# Side-chain substitutions in a minibinder against COQ7

The target was the ubiquinone biosynthesis protein COQ7 from an Oceanospirillaceae bacterium.

Target sequence: MQSFGDIVAPSFVKQSFSRFMLRELRSDHAGEMGAVYIYKGVLAVTRDARVRNFAHNHLATEIQHLYFFDQWLPSNQHSKLIALWKLSGFLLGALSALMGKKVLFITIAAVETFVVKHYAQQINYLQTQGSQQEQALLPILEQLQAEEQHHRDDAEGRLMPNGPLAKLWCAVVGCGSALAVTIAKRV

Starting binder sequence: QSDELKAIKEAKDEFRRQYTLFYIFIRLLEKENGGKNRRRFRRAFRLFRLAYRLFRREMRKALKELKKQ

This is the structural model for those sequences.
Amino acid sequence: MQSFGDIVAPSFVKQSFSRFMLRELRSDHAGEMGAVYIYKGVLAVTRDARVRNFAHNHLATEIQHLYFFDQWLPSNQHSKLIALWKLSGFLLGALSALMGKKVLFITIAAVETFVVKHYAQQINYLQTQGSQQEQALLPILEQLQAEEQHHRDDAEGRLMPNGPLAKLWCAVVGCGSALAVTIAKRV
Amino acid sequence: QSDELKAIKEAKDEFRRQYTLFYIFIRLLEKENGGKNRRRFRRAFRLFRLAYRLFRREMRKALKELKKQ
């Protein structure tokens, strides 16, 4: 199985990307920054060894994802609200971990479910509407999606059966993630 | 630029709404816990209030920077 660090990305050429894809990539960078800060927030508050192991393993992967976008996308293509995405991620991670590992795993599963779907939509766009130059991103996006799906499955594997409050929380997290992405595409 | 200013203003309203939903969820979870783990919930609310102040500051900074352009 190929690791994310082994995939060769094409050079970034702004003119090769539609305005749609530039906005998508901006949101991807913002999302990976948010994801890194989720786990930094968790690690700032939890003393549970199993939760810390979970967070360290996931953080290592998210750092690779962030590093790719951070160095590959020029700074003028990054969100202007990056400090807000750091804060939002840190808050979500720290608060959910403070509420207990059940709330944390529910939260991570919800975020990763959204992220997997977000990358799936980008992959579908590239396969059906993307230019040949844009389609060069497919291996990268597919690997990102696969690794985020692994994170989702890991979090879901740690869950017990969910009640109505947990389902409500998943909906709130999903809506918040969708809102954040919508804003990050524009700013 | 105009679209970005509009997006930030919309974001302020939407983040306030998300903050309220988050606050309500924490209160519901506290009630479900029967008042146990008071120190944990106290830390969470303190962090939550601090985060809201920092959120407002970051939004003001972003708006100020956009108006310079």
């Amino acid at each position: 199985m190929q690791s994310f660090g082994d995939i060769v990305a094409p050079s970034f050429v702004k003119q090769s990307f539609s305005r749609f894809m530039l906005r998508e990539l901006r949101s991807d960078h913002a999302g990976e920054m948010g994801a890194v800060y989720i786990y930094k927030g968790v690690l700032a508050v939890t003393r549970d060894a199993r939760v810390r192991n979970f967070a360290h393993n996931h953080l290592a992967t998210e750092i690779q994802h962030l590093y790719f976008f951070d160095q590959w996308l020029p700074s003028n293509q990054h969100s202007k609200l990056i400090a807000l995405w750091k804060l939002s991620g840190f808050l979500l991670g720290a608060l959910s971990a403070l509420m207990g590992k059940k709330v944390l795993f529910i939260t991570i599963a919800a975020v990763e479910t959204f992220v997997v779907k977000h990358y799936a939509q980008q992959i579908n766009y590239l396969q059906t509407q993307g230019s040949q130059q844009e389609q060069a991103l497919l291996p990268i996006l597919e690997q990102l999606q696969a690794e985020e799906q692994h994170h989702r499955d890991d979090a879901e594997g740690r869950l017990m059966p969910n009640g109505p409050l947990a389902k409500l929380w998943c909906a709130v997290v999903g809506c918040g993630s969708a809102l954040a992405v919508t804003i990050a595409k524009r700013v | 630029q105009s679209d970005e200013l509009k997006a930030i203003k919309e974001a302020k309203d939407e983040f306030r709404r998300q903050y309220t939903l988050f606050y309500i969820f924490i209160r519901l979870l506290e009630k479900e816990n029967g008042g146990k783990n008071r120190r944990r919930f106290r830390r969470a609310f303190r962090l939550f209030r601090l985060a809201y102040r920092l959120f407002r500051r970051e939004m003001r900074k972003a708006l100020k920077e956009l108006k310079k352009q």

All structures and binding outcomes described here were predicted by computer rather than measured.

## 1. Leu29 to Met

The first mutant replaced Leu29, which lay in the binder's first helix against the target's Met99 and Leu165. Predicted affinity hardly moved, and the starting design remained the current lead. Methionine met the same partners, suggesting that either flexible nonpolar side chain suited this spot.

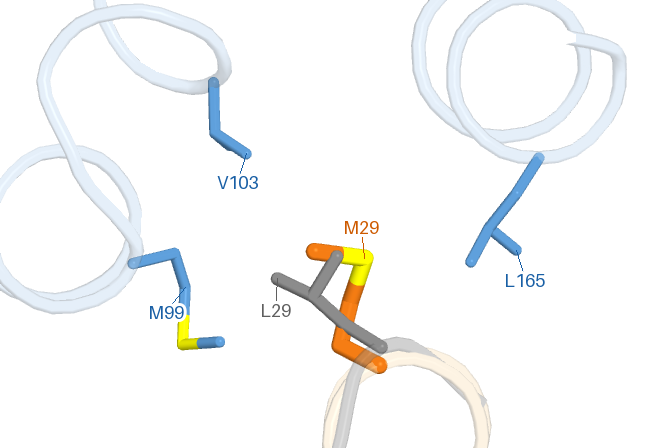
Binder Leu29 to Met near Met99, Val103 and Leu165, with the old side chain in gray, the new one in orange and target residues in blue. Throughout, dashed lines are the polar contacts of just the one model drawn; only those that persist from model to model count as bonds in the text.

## 2. Met59 to Phe

In the binder's second helix, Met59 rested on the target's Leu84. With phenylalanine in its place, computed binding went up, and the mutant became the current lead. Phe59 kept the Leu84 contact, while the binder's Phe55 gained contacts with target Ser88 and Leu91. The larger, stiffer ring may have seated this stretch of helix more snugly on the target.

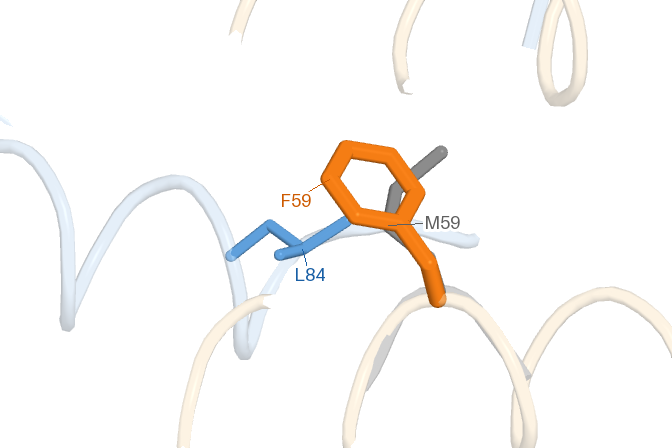
Binder Met59 to Phe beside target Leu84.

## 3. Glu4 to Ser and Arg43 to Gln

Near the start of the first helix, Glu4 formed a salt bridge with the target's Lys80 and leaned on Val187. Arg43, in the second helix, lay against target Leu98. The double mutant ranked worse and was dropped.

Ser4 only grazed target Arg186 and Val187, and Gln43 scarcely reached Leu98. Binder Ile26 left target Leu95, and binder Arg40 lost both its hydrogen bond to the Leu98 backbone and its contact with Met99. Shorter, uncharged side chains probably loosened the fit, but neither substitution could be blamed alone.

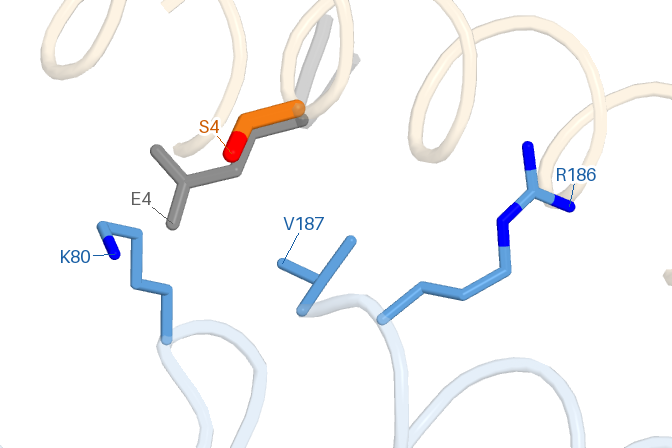
Binder Glu4 to Ser with target Lys80, Arg186 and Val187.

## 4. Phe25 to Tyr

Phe25, in the first helix, touched the target's Val103, Leu165 and Trp169. Adding a hydroxyl to its ring left predicted affinity about level, so the current lead stood. Tyrosine stayed on Leu165 and Trp169 but lost Val103, a contact that apparently mattered little.

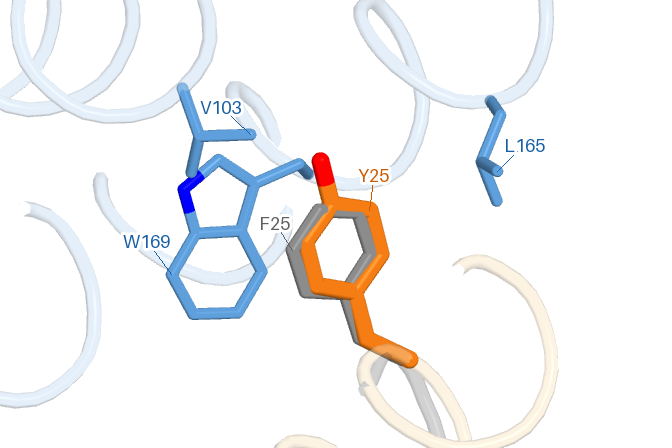
Binder Phe25 to Tyr among target Val103, Leu165 and Trp169.

## 5. Asp3 to Glu

In the current lead, Asp3 at the tip of the first helix formed a salt bridge with the target's Arg186. Lengthening it to glutamate made no real difference to computed binding, and the substitution was not kept. Glu3 found no stable partner, and binder Ile26 slipped off target Leu95. The bridge seemed dispensable, perhaps because binder Glu10 also paired with Arg186.

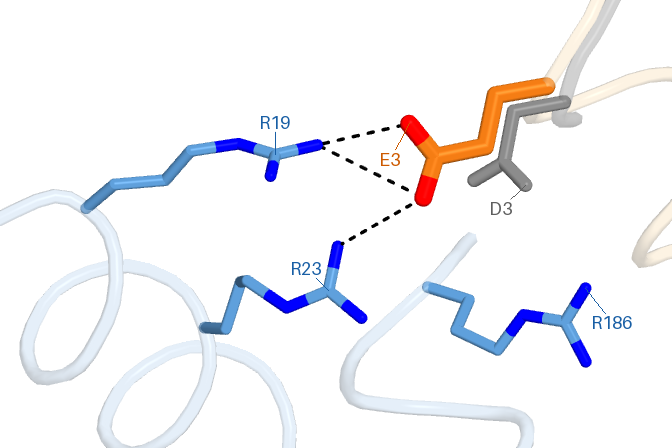
Binder Asp3 to Glu near target Arg19, Arg23 and Arg186.

## 6. Ala7 to Arg

One turn further along, Ala7 sat against the target's Arg186 and Val187. Predicted affinity fell sharply when it became arginine, and the mutant was discarded.

Arg7 still touched those residues, but it brought a positive charge close to target Arg23 and Arg186. The salt bridges from binder Asp3 and Glu10 to Arg186 both disappeared, as did the Ile26 contact with target Leu95, although binder Phe15 gained target Leu84. Repulsion within an already positive patch was the likely cause.

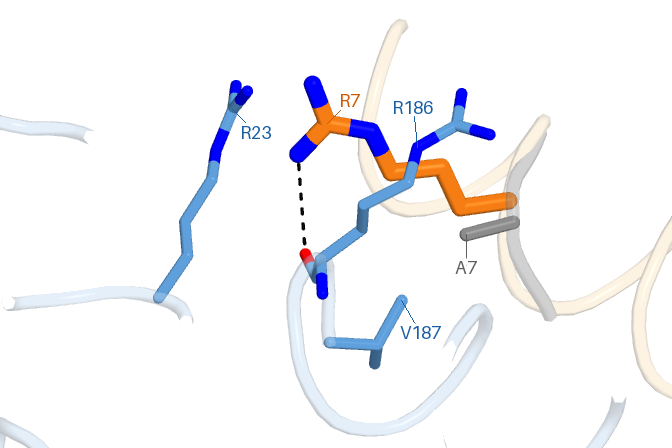
Binder Ala7 to Arg with target Arg23, Arg186 and Val187.

## 7. Ala11 to Lys

This mutant placed lysine at Ala11, whose methyl group projected from the first helix onto the target's Ile183. The calculation strongly disfavored it, and the current lead was retained. No reliable bound arrangement emerged, so the new contacts could not be read. A long, charged side chain plausibly could not fit where alanine had met a nonpolar surface at close range.

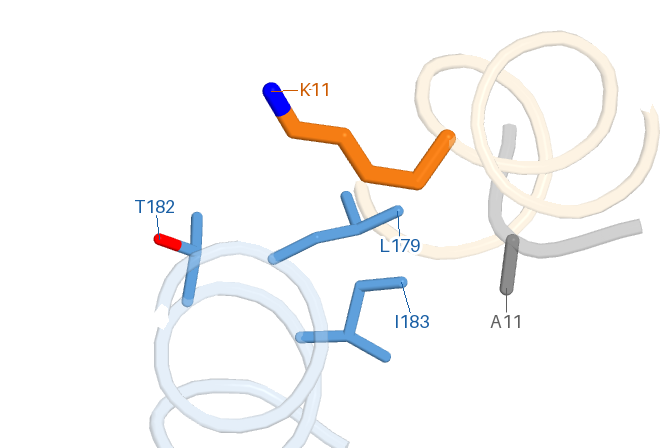
Binder Ala11 to Lys near target Leu179, Thr182 and Ile183.

## 8. Gln18 to Arg and Phe22 to Ala

Both substitutions lay midway along the first helix. Gln18 brushed the target's Val172, Cys175, Gly176 and Leu179, while Phe22 nestled among Leu92, Leu95 and Trp169. The mutant ranked about level with the current lead and did not replace it.

Arg18 settled on target Cys175 and Gly176, whereas Ala22 made only glancing contact with Trp169. Binder Phe25, Ala44 and Leu47 gained contacts with target Met99, Leu98 and Ala94 respectively, while binder Ile26 and Arg40 lost some packing. Gains may have offset the missing ring, so this pair did not establish that Phe22 was expendable by itself.

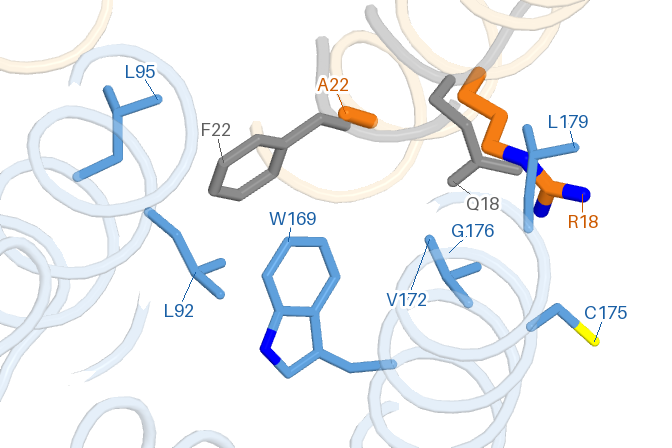
Binder Gln18 to Arg and Phe22 to Ala with target Leu92, Leu95, Trp169, Val172, Cys175, Gly176 and Leu179.

## 9. Glu4 to Leu

Glu4, the partner of the target's Lys80 and Val187, was now changed alone, to leucine. Computed binding went down steeply, and glutamate was kept.

Leu4 still touched Val187 but had no contact with Lys80, and the bridge from binder Asp3 to target Arg186 also vanished. Since mutant 5 had lost that bridge without penalty, the Lys80 pairing was probably the more important loss. This also fitted the decline of the mutant carrying Ser4.

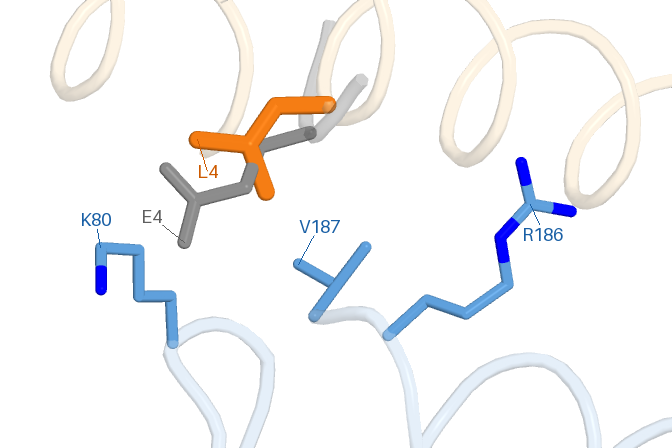
Binder Glu4 to Leu with target Lys80, Arg186 and Val187.

## 10. Asp3 to Asn

Asparagine preserved the shape of Asp3 while removing the charge that paired with the target's Arg186. The calculation was indifferent, and the current lead stayed. Asn3 only skimmed Arg186. As with glutamate at this position, the result suggested that this particular salt bridge contributed little.

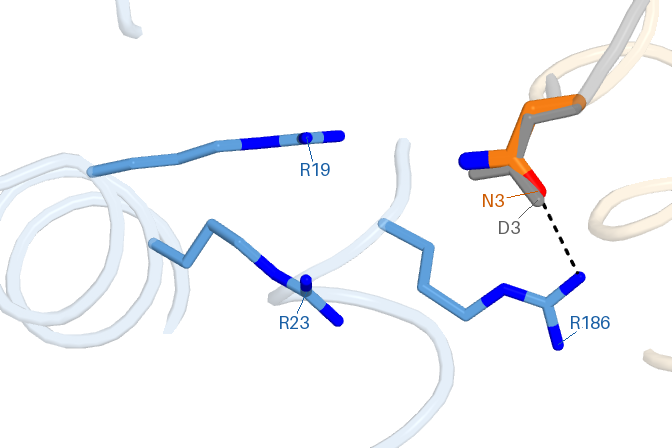
Binder Asp3 to Asn near target Arg19, Arg23 and Arg186.

## 11. Phe15 to His and Ile26 to Lys

In the first helix, Phe15 lay against the target's Trp85, and Ile26 against Leu95 and Met99. Replacing both brought a large fall in predicted affinity, and neither substitution was carried forward. The mutant could not be placed on the target with confidence. Putting polar or charged groups against these nonpolar patches was probably costly, though the share of each substitution remained unknown.

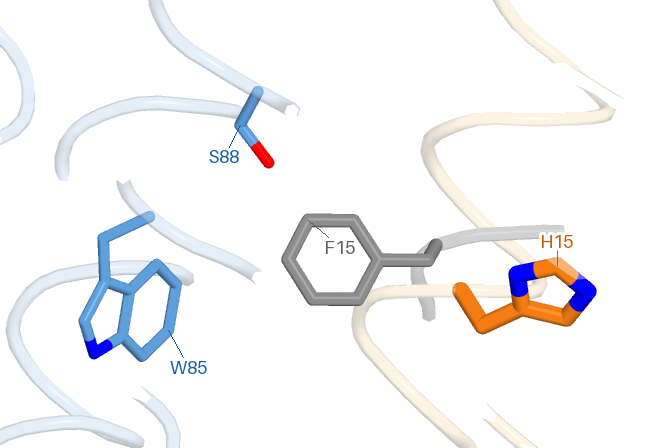
Binder Phe15 to His near target Trp85 and Ser88, with the mutant laid onto the earlier design's pose.

## 12. Phe48 to Leu

Phe48, in the second helix, touched the target's Leu95 in the current lead. The leucine mutant was favored by the calculation and took over as the current lead, carrying Phe59 with it.

Leu48 lay against target Leu91 instead. Binder Phe22 also reached Leu91 and binder Leu47 gained target Ala94, while binder Leu66 left target Lys80. A smaller side chain that was still hydrophobic may have let its neighbors settle more closely around the target helix.

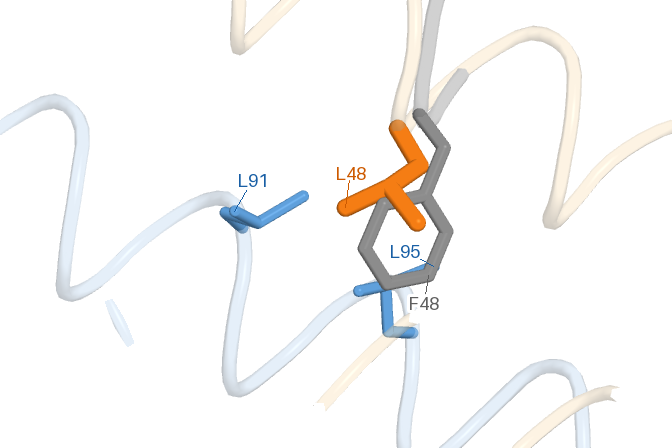
Binder Phe48 to Leu with target Leu91 and Leu95.

## 13. Phe25 to Tyr with Leu48 in place

In the current lead, Phe25 now touched the target's Met99 as well as Val103, Leu165 and Trp169. Tyrosine again left computed binding essentially unchanged and was not adopted. It retained only Leu165 and Trp169, which suggested that the other contacts were peripheral.

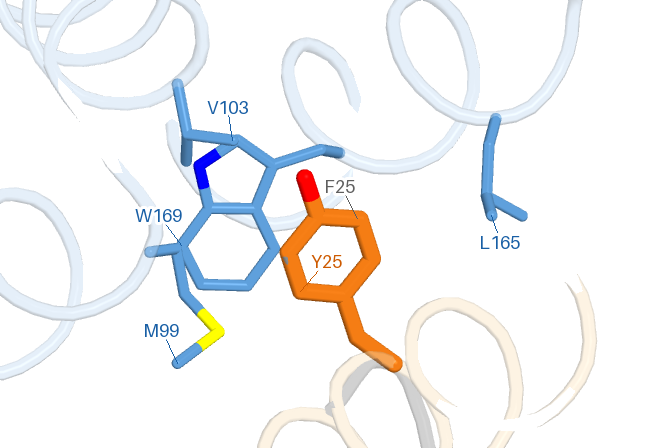
Binder Phe25 to Tyr among target Met99, Val103, Leu165 and Trp169.

## 14. Phe25 to Tyr and Glu32 to Lys

The same substitution at Phe25 was paired with a charge reversal at Glu32, which lay late in the first helix and just reached the target's Leu165. Predicted affinity held steady, as did the current lead. Tyr25 behaved as before, Lys32 remained at the fringe of Leu165, and binder Phe55 lost target Leu91. With no charged target partner, position 32 apparently accepted either sign.

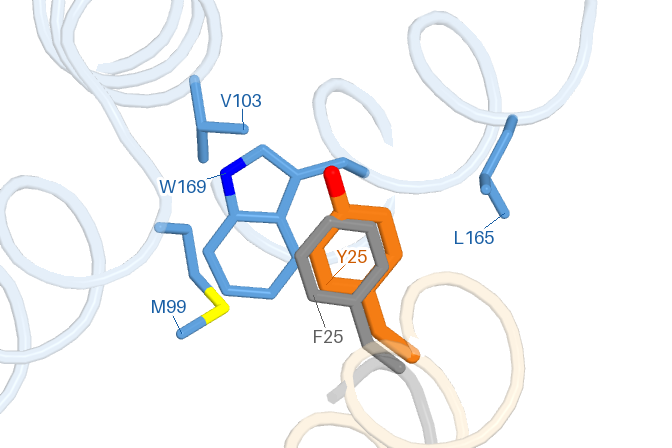
Binder Phe25 to Tyr in the double mutant, with target Met99, Val103, Leu165 and Trp169.

## 15. Glu65 to Lys

Glu65, near the end of the second helix, had no lasting contact with the target. Its lysine mutant ranked much the same and was set aside. Lys65 also stayed clear of the target, which probably explained why its charge made no difference.

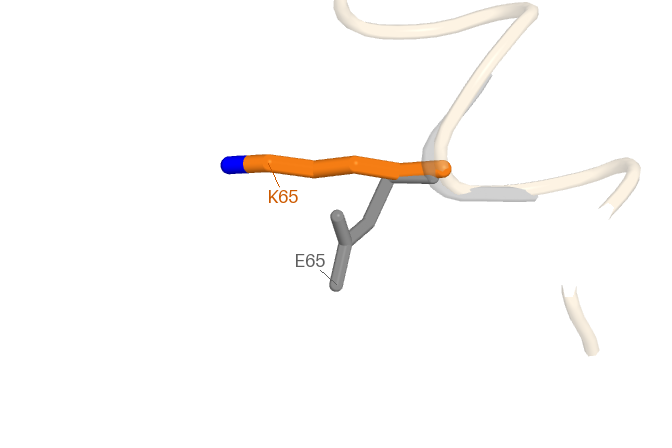
Binder Glu65 to Lys, with no target residue close enough to be drawn.

## 16. Phe55 to Ser and Glu58 to Ile

In the second helix, Phe55 spread across the target's Leu84, Leu87, Ser88 and Leu91, and Glu58 lay against Leu84. Predicted affinity rose when both were replaced, making this mutant the current lead.

Ser55 only brushed Leu84 and Leu87, but Ile58 covered target Ala83, Leu84 and Leu87. Binder Ala51 gained target Leu87 and binder Phe59 gained target Leu81, while binder Phe15 lost target Trp85. Isoleucine probably suited this nonpolar surface better than a carboxylate, and removing the ring may have allowed a closer approach. Neither substitution was tested alone, so the credit belonged to the pair.

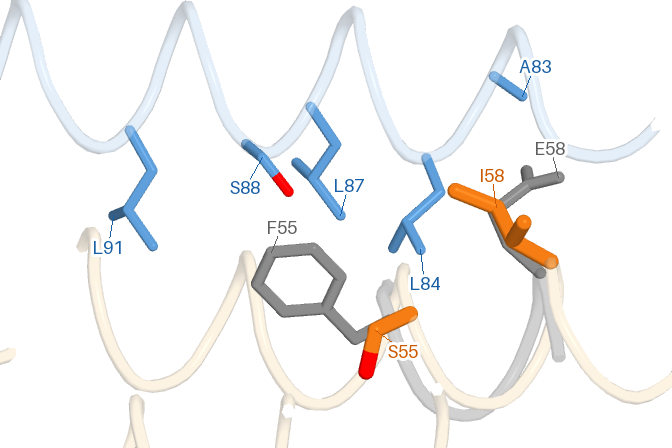
Binder Phe55 to Ser and Glu58 to Ile with target Ala83, Leu84, Leu87, Ser88 and Leu91.

## 17. Phe25 to Val

Phe25, now resting on the target's Leu165 and Trp169, was shortened to valine. Computed binding stayed about where it was, and phenylalanine was retained.

Val25 touched target Leu168 and Trp169. Binder Gln18, Phe22 and Ile26 gained target Gly176, Val173 and Trp169 respectively, while Phe22 left Leu91 and Leu95. The helix seemed able to trade one set of contacts for another, so position 25 did not appear to need an aromatic ring.

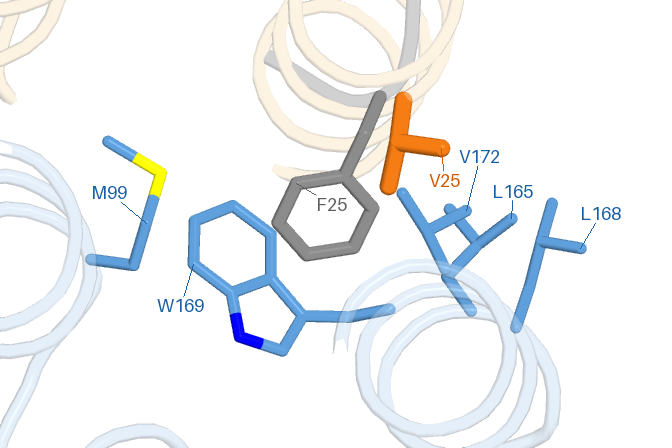
Binder Phe25 to Val with target Met99, Leu165, Leu168, Trp169 and Val172.

## What the predictions favor against COQ7

The best design was mutant 16, which carried Phe48 to Leu, Phe55 to Ser, Glu58 to Ile and Met59 to Phe. It ranked far better than the starting design, and its interface was predicted with confidence.

Final binder sequence: QSDELKAIKEAKDEFRRQYTLFYIFIRLLEKENGGKNRRRFRRAFRLLRLAYRLSRRIFRKALKELKKQ

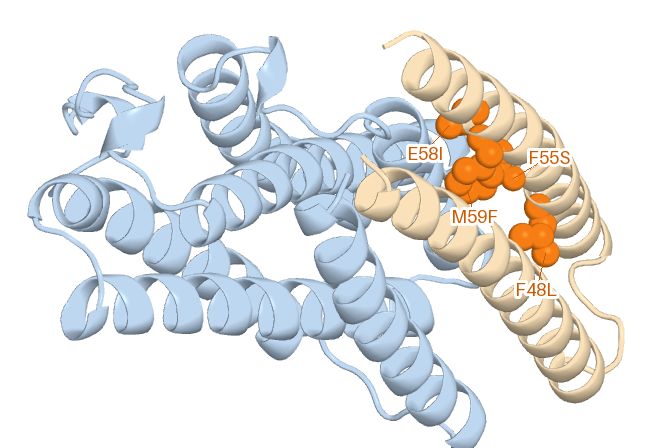
The final complex, with the target in pale blue, the binder in pale orange and side chains that differ from the start as orange spheres.

The predictions favored close nonpolar packing along the target's leucine-rich stretch from Leu81 to Met99, and every retained substitution lay in the second helix facing it. Binder Leu47, Leu48, Ala51 and Leu54 covered target Leu87 through Leu95, while Ile58 and Phe59 covered Leu81 through Leu87. Fit seemed to count for more than bulk: phenylalanine was preferred to methionine at 59, leucine to phenylalanine at 48, and a small serine at 55 was favored together with isoleucine at 58.

In the first helix, the calculations supported an acid at 4 for target Lys80, and alanines at 7 and 11 against target Arg186, Val187 and Ile183. Binder Glu10 paired with Arg186, Phe22 lay among target Leu91, Leu92, Leu95 and Trp169, and Phe15 and Ile26 were best left hydrophobic, although they were tested only together. Binder positions 3, 25, 29, 32 and 65 tolerated the substitutions tried without predicted gain. The changes to avoid were loss of the acid at 4, positive charge beside the target's Arg23 and Arg186, and long charged side chains pressed against its nonpolar surface.